# Editing an antibody against a glutaredoxin domain

Our target was a glutaredoxin domain-containing protein from Bacillaceae. The site was a patch of loops and neighbouring helices, and the binder was an antibody Fv.

Here is the target: MSTSIIVYTQQSCSHCHRQMEWMNKKHIPFEERDISNEDCRNEFLDLEGKGTPLTLLKSKNTNEIITGFNEKMLAKRLLLD

And here is the starting design: VH: EVQLQQSGPDLVKPGASVKISCKTSGYTFTEYHMHWVKQSHGKSLEWIGGIYPKDGSASYNQKFKDKATMTVDKSSSTGYMELRSLTSEDSAVYYCTREEVSEEGGIGLAYWGQGTLVTVSS VL: DIQMTQTTSSLSASLGDRVTITCSASQGIENFLNWYQQKPDGTVKLLIYYSDDLASGVPSRFSGSGSGTDYSLTISNLEPEDIATYYCQQILLLPYTFGGGTKLEIK

The predicted pose of the binder on its target:
């Protein structure tokens, strides 16, 4: 089962940079959506986002949201490490 | 203990440049954005920009894009901001700050240097 | 740029008072708002991020509230060390603009 991953980010966001670096290092593909863009911001707010990074894990039947750079939860959910 | 120690005050002539240093300790320098903030005498704070020390990527307030250049030296855990073509409008206290992020992703300027006074006079 | 307005530039209060400082944005900022305290000696401290999240080490007498364009910082029991200038800052869109500040003084 393929999981689609979207990471909502801001400019000058330390945890956004660290999360994306971690995901790239682990070869986890994702799409970055910067909330400075109005459409991306509206998506983020519709997900009830309160800060960045916000990670949306989309699978066939479920969407899961992870707030902040939670390396342990990301690893568990993606069955890495 | 997180500390940001800035270089001392500068008195400079119009048209010159100044380079302010911000030496850090108590944390991993490359993991957090460093921001720079201007405070003119008796006036509000202005965000100048932020730089990510690991790769040197920077974002600038458009107002300061042609005035300020932020750089870092990873080996000494020190950030720098150079102000060029100084005028009296550049006389201010300049702060370096380190970003902190809440568990939910809220961004704040949690740690501040003591400030560096720059005075531009003829 | 998003403009941040603190219409009260100076405020006097007595020790023990409940004090509220307000801040408004020129457009909705979705709780991406911080509060800072600058002491008379120039030292700056983060009090609140994300509208109502108390920063580490900040006394519980400080609280934040608001939504959309209108935000407030409240001190529930004014103490002598609270004499400072208070600034709001939006952090939704670059440049991350500050309000003009509210200077708090003791009567």

Every structure and binding outcome here was computed, not measured. H: and L: mark the antibody's heavy and light chains, each numbered sequentially, and target residues carry no prefix.

At the start, the heavy chain covered S12 through H15 and the helical residues H17, R18 and E21. The light chain met Q10, Q11 and the helix bearing R41, F44 and L45. Each variant was made from the best design so far, which we'll call the reference.

## 1. H:E99H + H:E104Q

We begin with H:E99H + H:E104Q, whose predicted binding was stronger than the starting design's. In CDR-H3, histidine packed against S14 where glutamate had hydrogen-bonded, while position 104 still only grazed the target. Nearby, H:G106 gained a backbone hydrogen bond with T52. Both edits were carried forward, their separate contributions unknown.

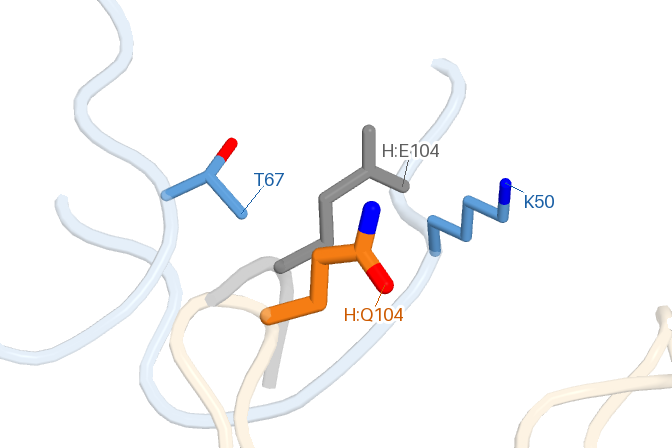
H:E104Q near K50 and T67, with the old side chain gray, the new one orange and target residues blue. The close-ups each come from a single predicted structure, whose polar contacts are dashed; the text follows the consensus of the predictions, so the two can differ.

## 2. H:K54Y + H:H99D + H:V101H + L:L94E

H:K54Y + H:H99D + H:V101H + L:L94E was predicted to leave the antibody better able to bind. Tyrosine gave up a salt bridge to E21, but hydrogen bonds appeared from H:D99 to S14, H:H101 to the H15 backbone, and both L:E94 and H:S59 to S12. Satisfying this polar stretch plausibly helped, and all four edits entered the reference.

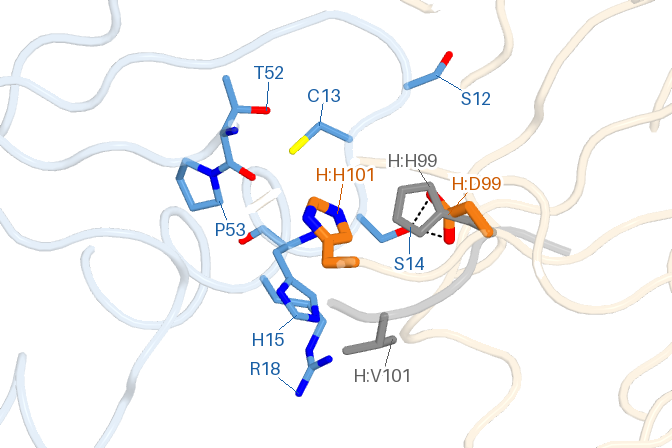
H:V101H + H:H99D beside C13, S14 and H15.

## 3. H:E31D + H:S57E

For H:E31D + H:S57E, predicted affinity fell. The shorter acid in CDR-H1 still touched R18 but lost the salt bridge, while H:E57 added charge and only brushed H17. Either could have been responsible, and neither was kept.

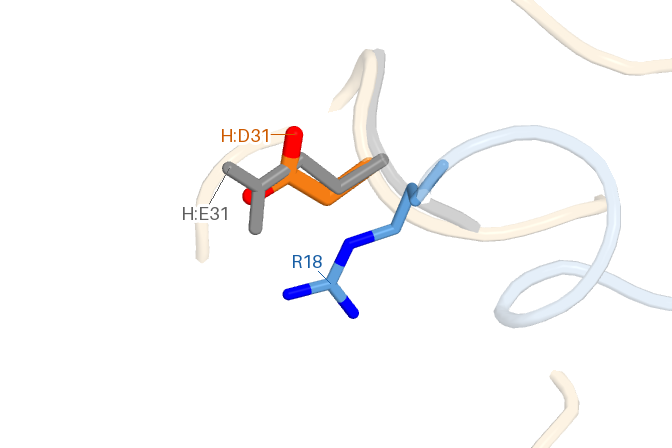
H:E31D beside R18.

## 4. H:E31P + H:Y32K + H:D99P + L:L93S

Next came H:E31P + H:Y32K + H:D99P + L:L93S, whose modelled binding was far weaker than the reference's. No reliable pose emerged, so we can only infer why. The edits removed side chains that had engaged R18, S14 and S36, and the prolines may have distorted two loops.

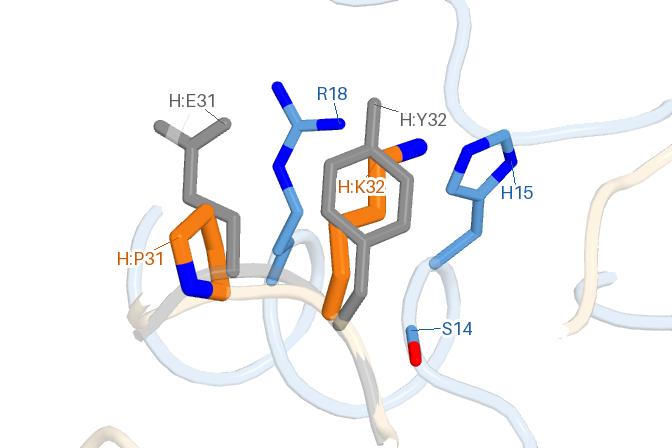
H:E31P + H:Y32K with S14, H15 and R18.

## 5. H:H33L

H:H33L was expected to leave the antibody about as able to bind. Leucine lost histidine's side-chain hydrogen bond to S14 but kept the backbone one, along with packing against S12, C13 and H17. That suggested fit mattered more than polarity here. The reference kept its histidine.

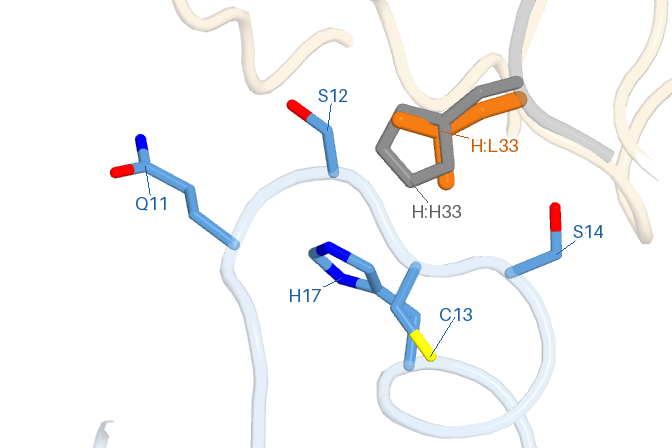
H:H33L among S12, C13, S14 and H17.

## 6. H:S57T + L:Y96K

With H:S57T + L:Y96K, computed affinity stayed level. Lysine in CDR-L3 took over tyrosine's hydrogen bond to the Q11 backbone, apparently one donor standing in for another. Threonine made no lasting contact, and the reference stood.

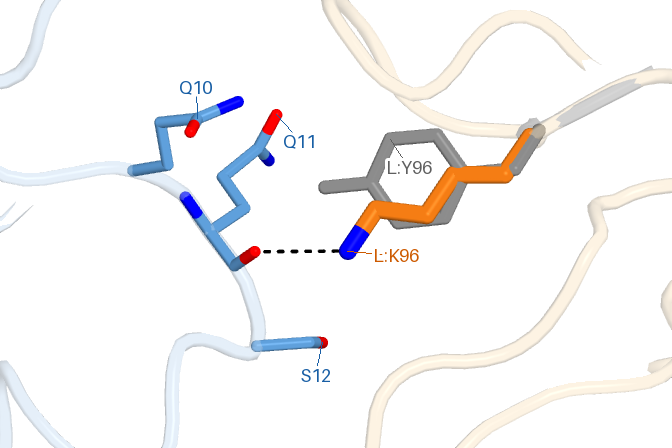
L:Y96K near Q10, Q11 and S12.

## 7. H:Q104R + L:F32D

Now consider H:Q104R + L:F32D, whose predicted binding was weaker. The CDR-L1 phenylalanine had rested against Q10, I35 and F44, a largely hydrophobic patch that aspartate hardly reached. Arginine, meanwhile, brought positive charge close to K50. Lost packing and repulsion were both plausible costs.

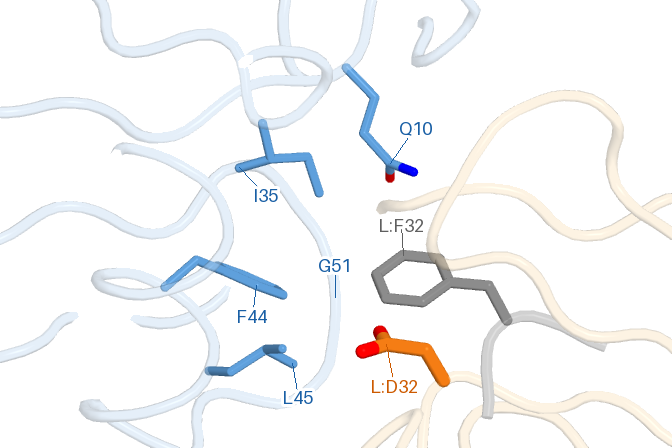
L:F32D with Q10, I35, F44 and L45.

## 8. H:Y32W + H:I107L + L:L93H + L:E94D

H:Y32W + H:I107L + L:L93H + L:E94D was predicted to leave the antibody less able to bind. Tryptophan gained packing against S14, H15 and R18. But H:L107 lost Q10, L:H93 lost S36, and the shorter L:D94 no longer held Q11 or S12. Those losses seemingly outweighed the gain.

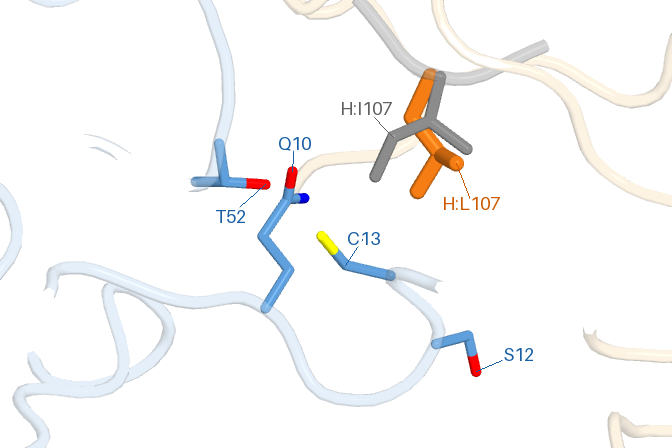
H:I107L near Q10, C13 and T52.

## 9. H:Y32V + H:Y52N + L:E30L + L:Y96L

For H:Y32V + H:Y52N + L:E30L + L:Y96L, modelled affinity dropped. Valine gained contact with S14, L:L30 reached R41, and asparagine hydrogen-bonded to H17 where tyrosine had bonded to E21. However, L:L96 lost the bond to the Q11 backbone, H:E31 lost its salt bridge, and packing around C13 thinned. No single edit could be blamed.

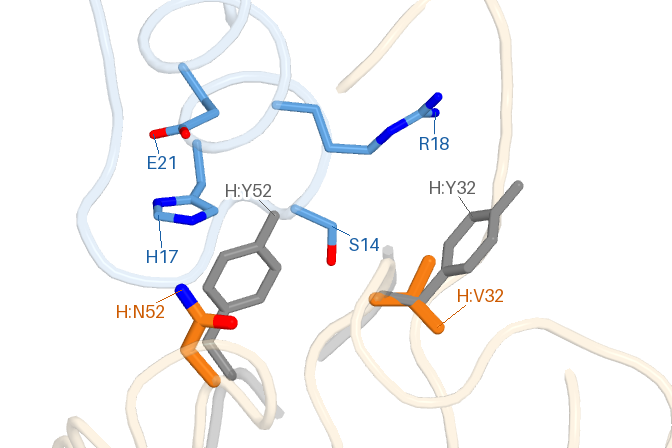
H:Y52N + H:Y32V with S14, H17, R18 and E21.

## 10. H:E31D + H:H33F + H:Y54K + H:H101V

That brings us to H:E31D + H:H33F + H:Y54K + H:H101V, whose predicted binding was on par with the reference's. This time aspartate kept the R18 salt bridge, and phenylalanine packed much as histidine had. Valine lost the bond to the H15 backbone, while lysine restored the E21 salt bridge, perhaps compensating. None was carried forward.

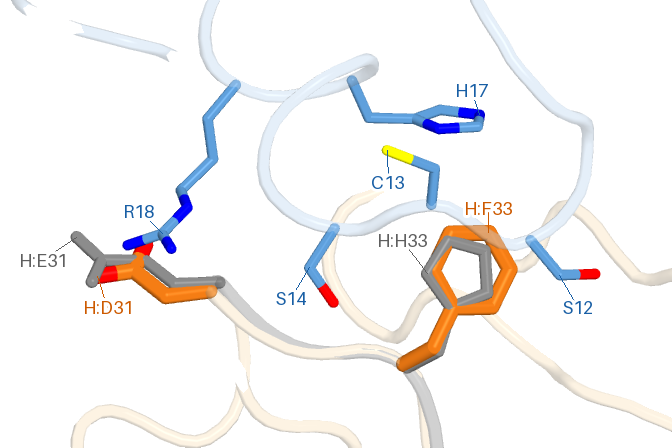
H:H33F + H:E31D beside S14, H17 and R18.

## 11. H:G105Q + L:L92D

H:G105Q + L:L92D was expected to leave the antibody far less able to bind, and its placement on the target was uncertain. Glycine had skimmed G51 and T52, where a side chain might not fit. Leucine had packed against R41, and an acid, despite its complementary charge, may have been a poor substitute.

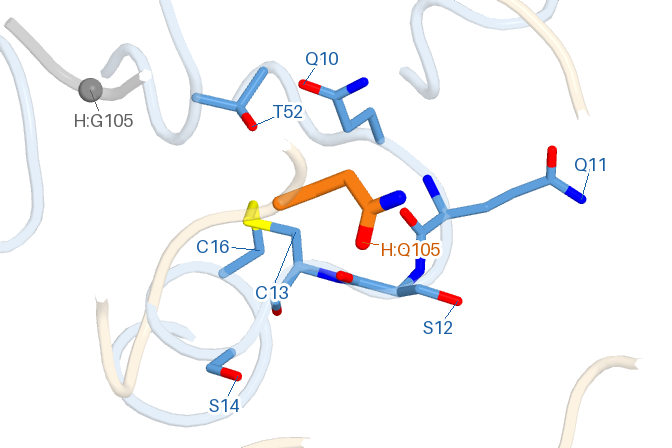
H:G105Q laid onto the reference's pose, with Q10, C13 and T52.

## 12. H:D99H + H:E100D + L:L93P + L:E94L

With H:D99H + H:E100D + L:L93P + L:E94L, predicted affinity fell steeply, leaving no trustworthy pose to inspect. The old side chains had bonded to S14 and S12 and packed against S36. Since H:H99 and L:L94 had coexisted in an earlier reference, suspicion fell on the proline, H:D100 or the combination.

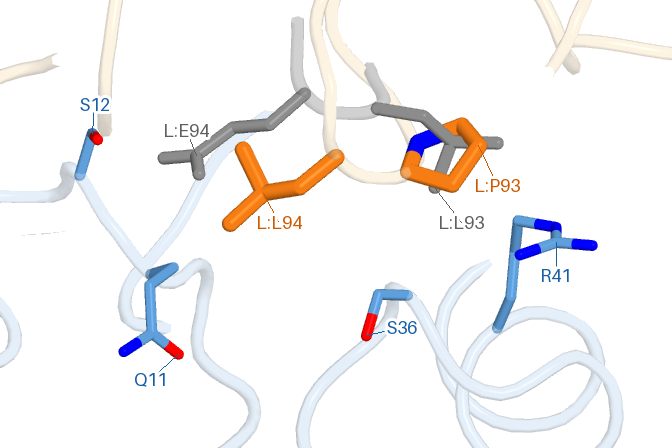
L:E94L + L:L93P with Q11, S12, S36 and R41.

## 13. H:Y54N + H:I107G

Then came H:Y54N + H:I107G, whose computed binding roughly matched the reference's. Asparagine replaced packing against E21 with a hydrogen bond, while glycine gave up contact with Q10 and C13. Either the isoleucine was dispensable or the edits offset each other. The reference was unchanged.

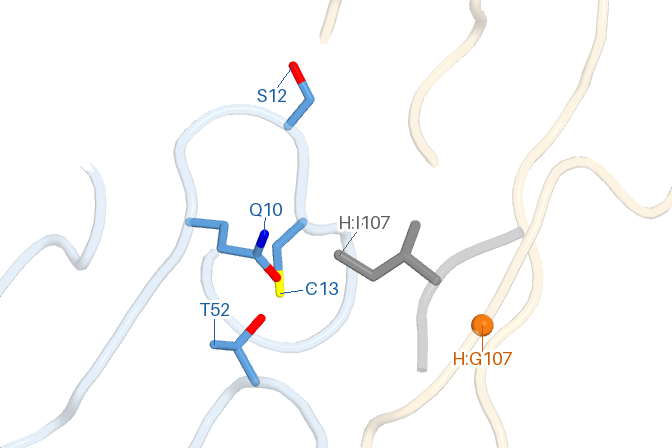
H:I107G near Q10, S12, C13 and T52.

## 14. L:L92D + L:Y96G

L:L92D + L:Y96G was predicted to leave the antibody much less able to bind, with no dependable pose. CDR-L3 had lost both the leucine against R41 and the tyrosine bonded to Q11. This second large drop involving L:L92D made that edit a suspect, though not an isolated cause.

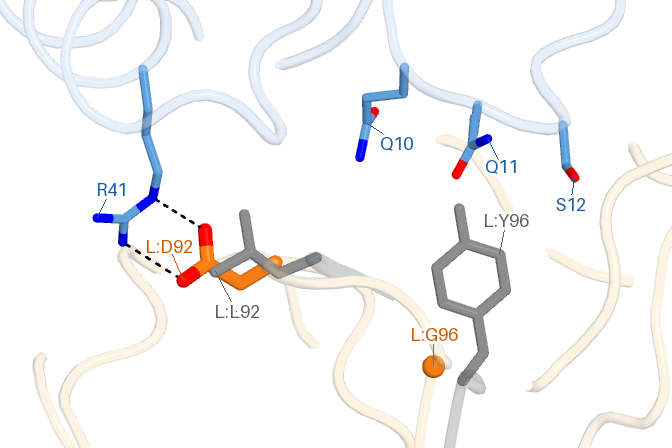
L:L92D + L:Y96G with Q10, Q11 and R41.

## 15. H:G106F

For H:G106F, predicted affinity rose. Glycine had merely brushed G51, whereas phenylalanine packed against C13, which H:I107 released, and paired its backbone with that of T52. H:E103 and H:Q104 also engaged T67. The larger, less flexible residue may have settled CDR-H3 against the target, and this variant became the reference.

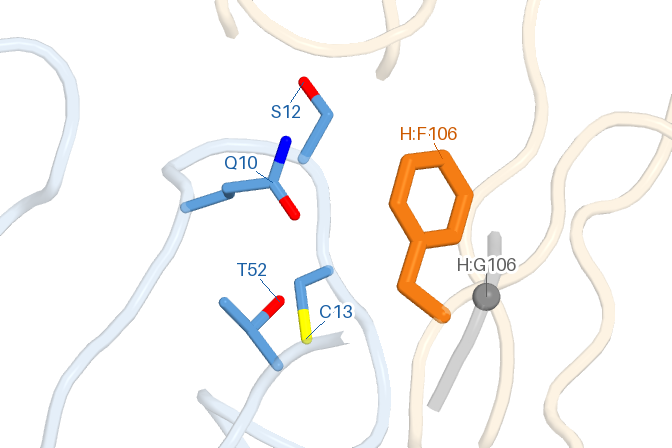
H:G106F beside C13 and T52.

## 16. H:Y32L + H:Y52W

We turn to H:Y32L + H:Y52W, whose modelled binding was on par with the new reference's. Tryptophan extended its packing beyond H17 to S14 and R18, leucine stayed peripheral, and H:F106 lost its C13 contact. The broader ring brought no net gain, and neither edit was kept.

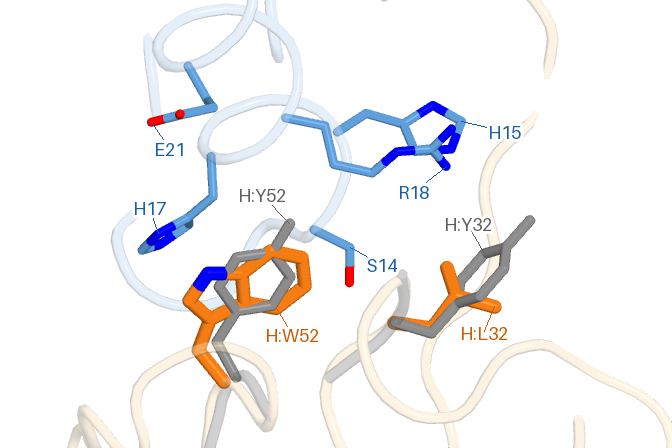
H:Y52W + H:Y32L near S14, H15, H17 and R18.

## 17. H:E31D

H:E31D alone was expected to leave the antibody just as able to bind, and it was not adopted. Aspartate kept the R18 salt bridge and added a backbone hydrogen bond. This pointed toward H:S57E in variant 3, although the background differed. H:F106 again lost C13 without evident cost, so that contact alone probably did not explain its benefit.

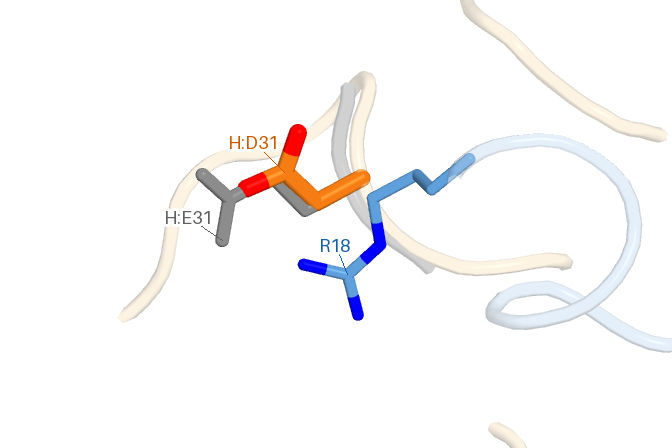
H:E31D with R18.

## What this target wants

The best design was variant 15, predicted to bind far better than the start, with a confidently modelled interface. It carried H:K54Y + H:E99D + H:V101H + H:E104Q + H:G106F + L:L94E.

Here is its sequence: VH: EVQLQQSGPDLVKPGASVKISCKTSGYTFTEYHMHWVKQSHGKSLEWIGGIYPYDGSASYNQKFKDKATMTVDKSSSTGYMELRSLTSEDSAVYYCTRDEHSEQGFIGLAYWGQGTLVTVSS VL: DIQMTQTTSSLSASLGDRVTITCSASQGIENFLNWYQQKPDGTVKLLIYYSDDLASGVPSRFSGSGSGTDYSLTISNLEPEDIATYYCQQILLEPYTFGGGTKLEIK

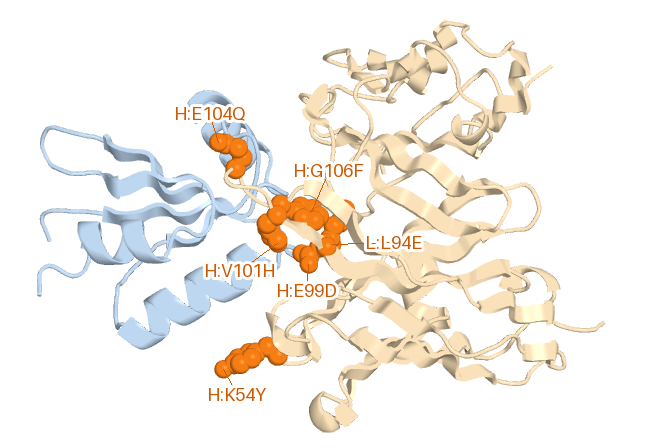
The final complex, with the target pale blue, the antibody pale orange and side chains differing from the start as orange spheres.

So what did the predictions favor? Along S12 to H15, they favored hydrogen-bonding side chains, namely L:E94, H:D99 and H:H101, although these arrived together. Beside C13 and T52 they favored the aromatic H:F106, the only gain traced to a single edit. Around that core, the best design kept an acid at H:31 for R18, and hydrophobic side chains at L:32, L:92 and L:93 for F44, R41 and S36.

The predictions tolerated histidine, leucine or phenylalanine at H:33, either tyrosine or tryptophan at H:52, and another hydrogen-bond donor at L:96. They disfavored variants with aspartate at L:32 or L:92, prolines in the contact loops, a side chain at H:105 or arginine near K50. Each of those came with other edits, so take them as cautions rather than rules.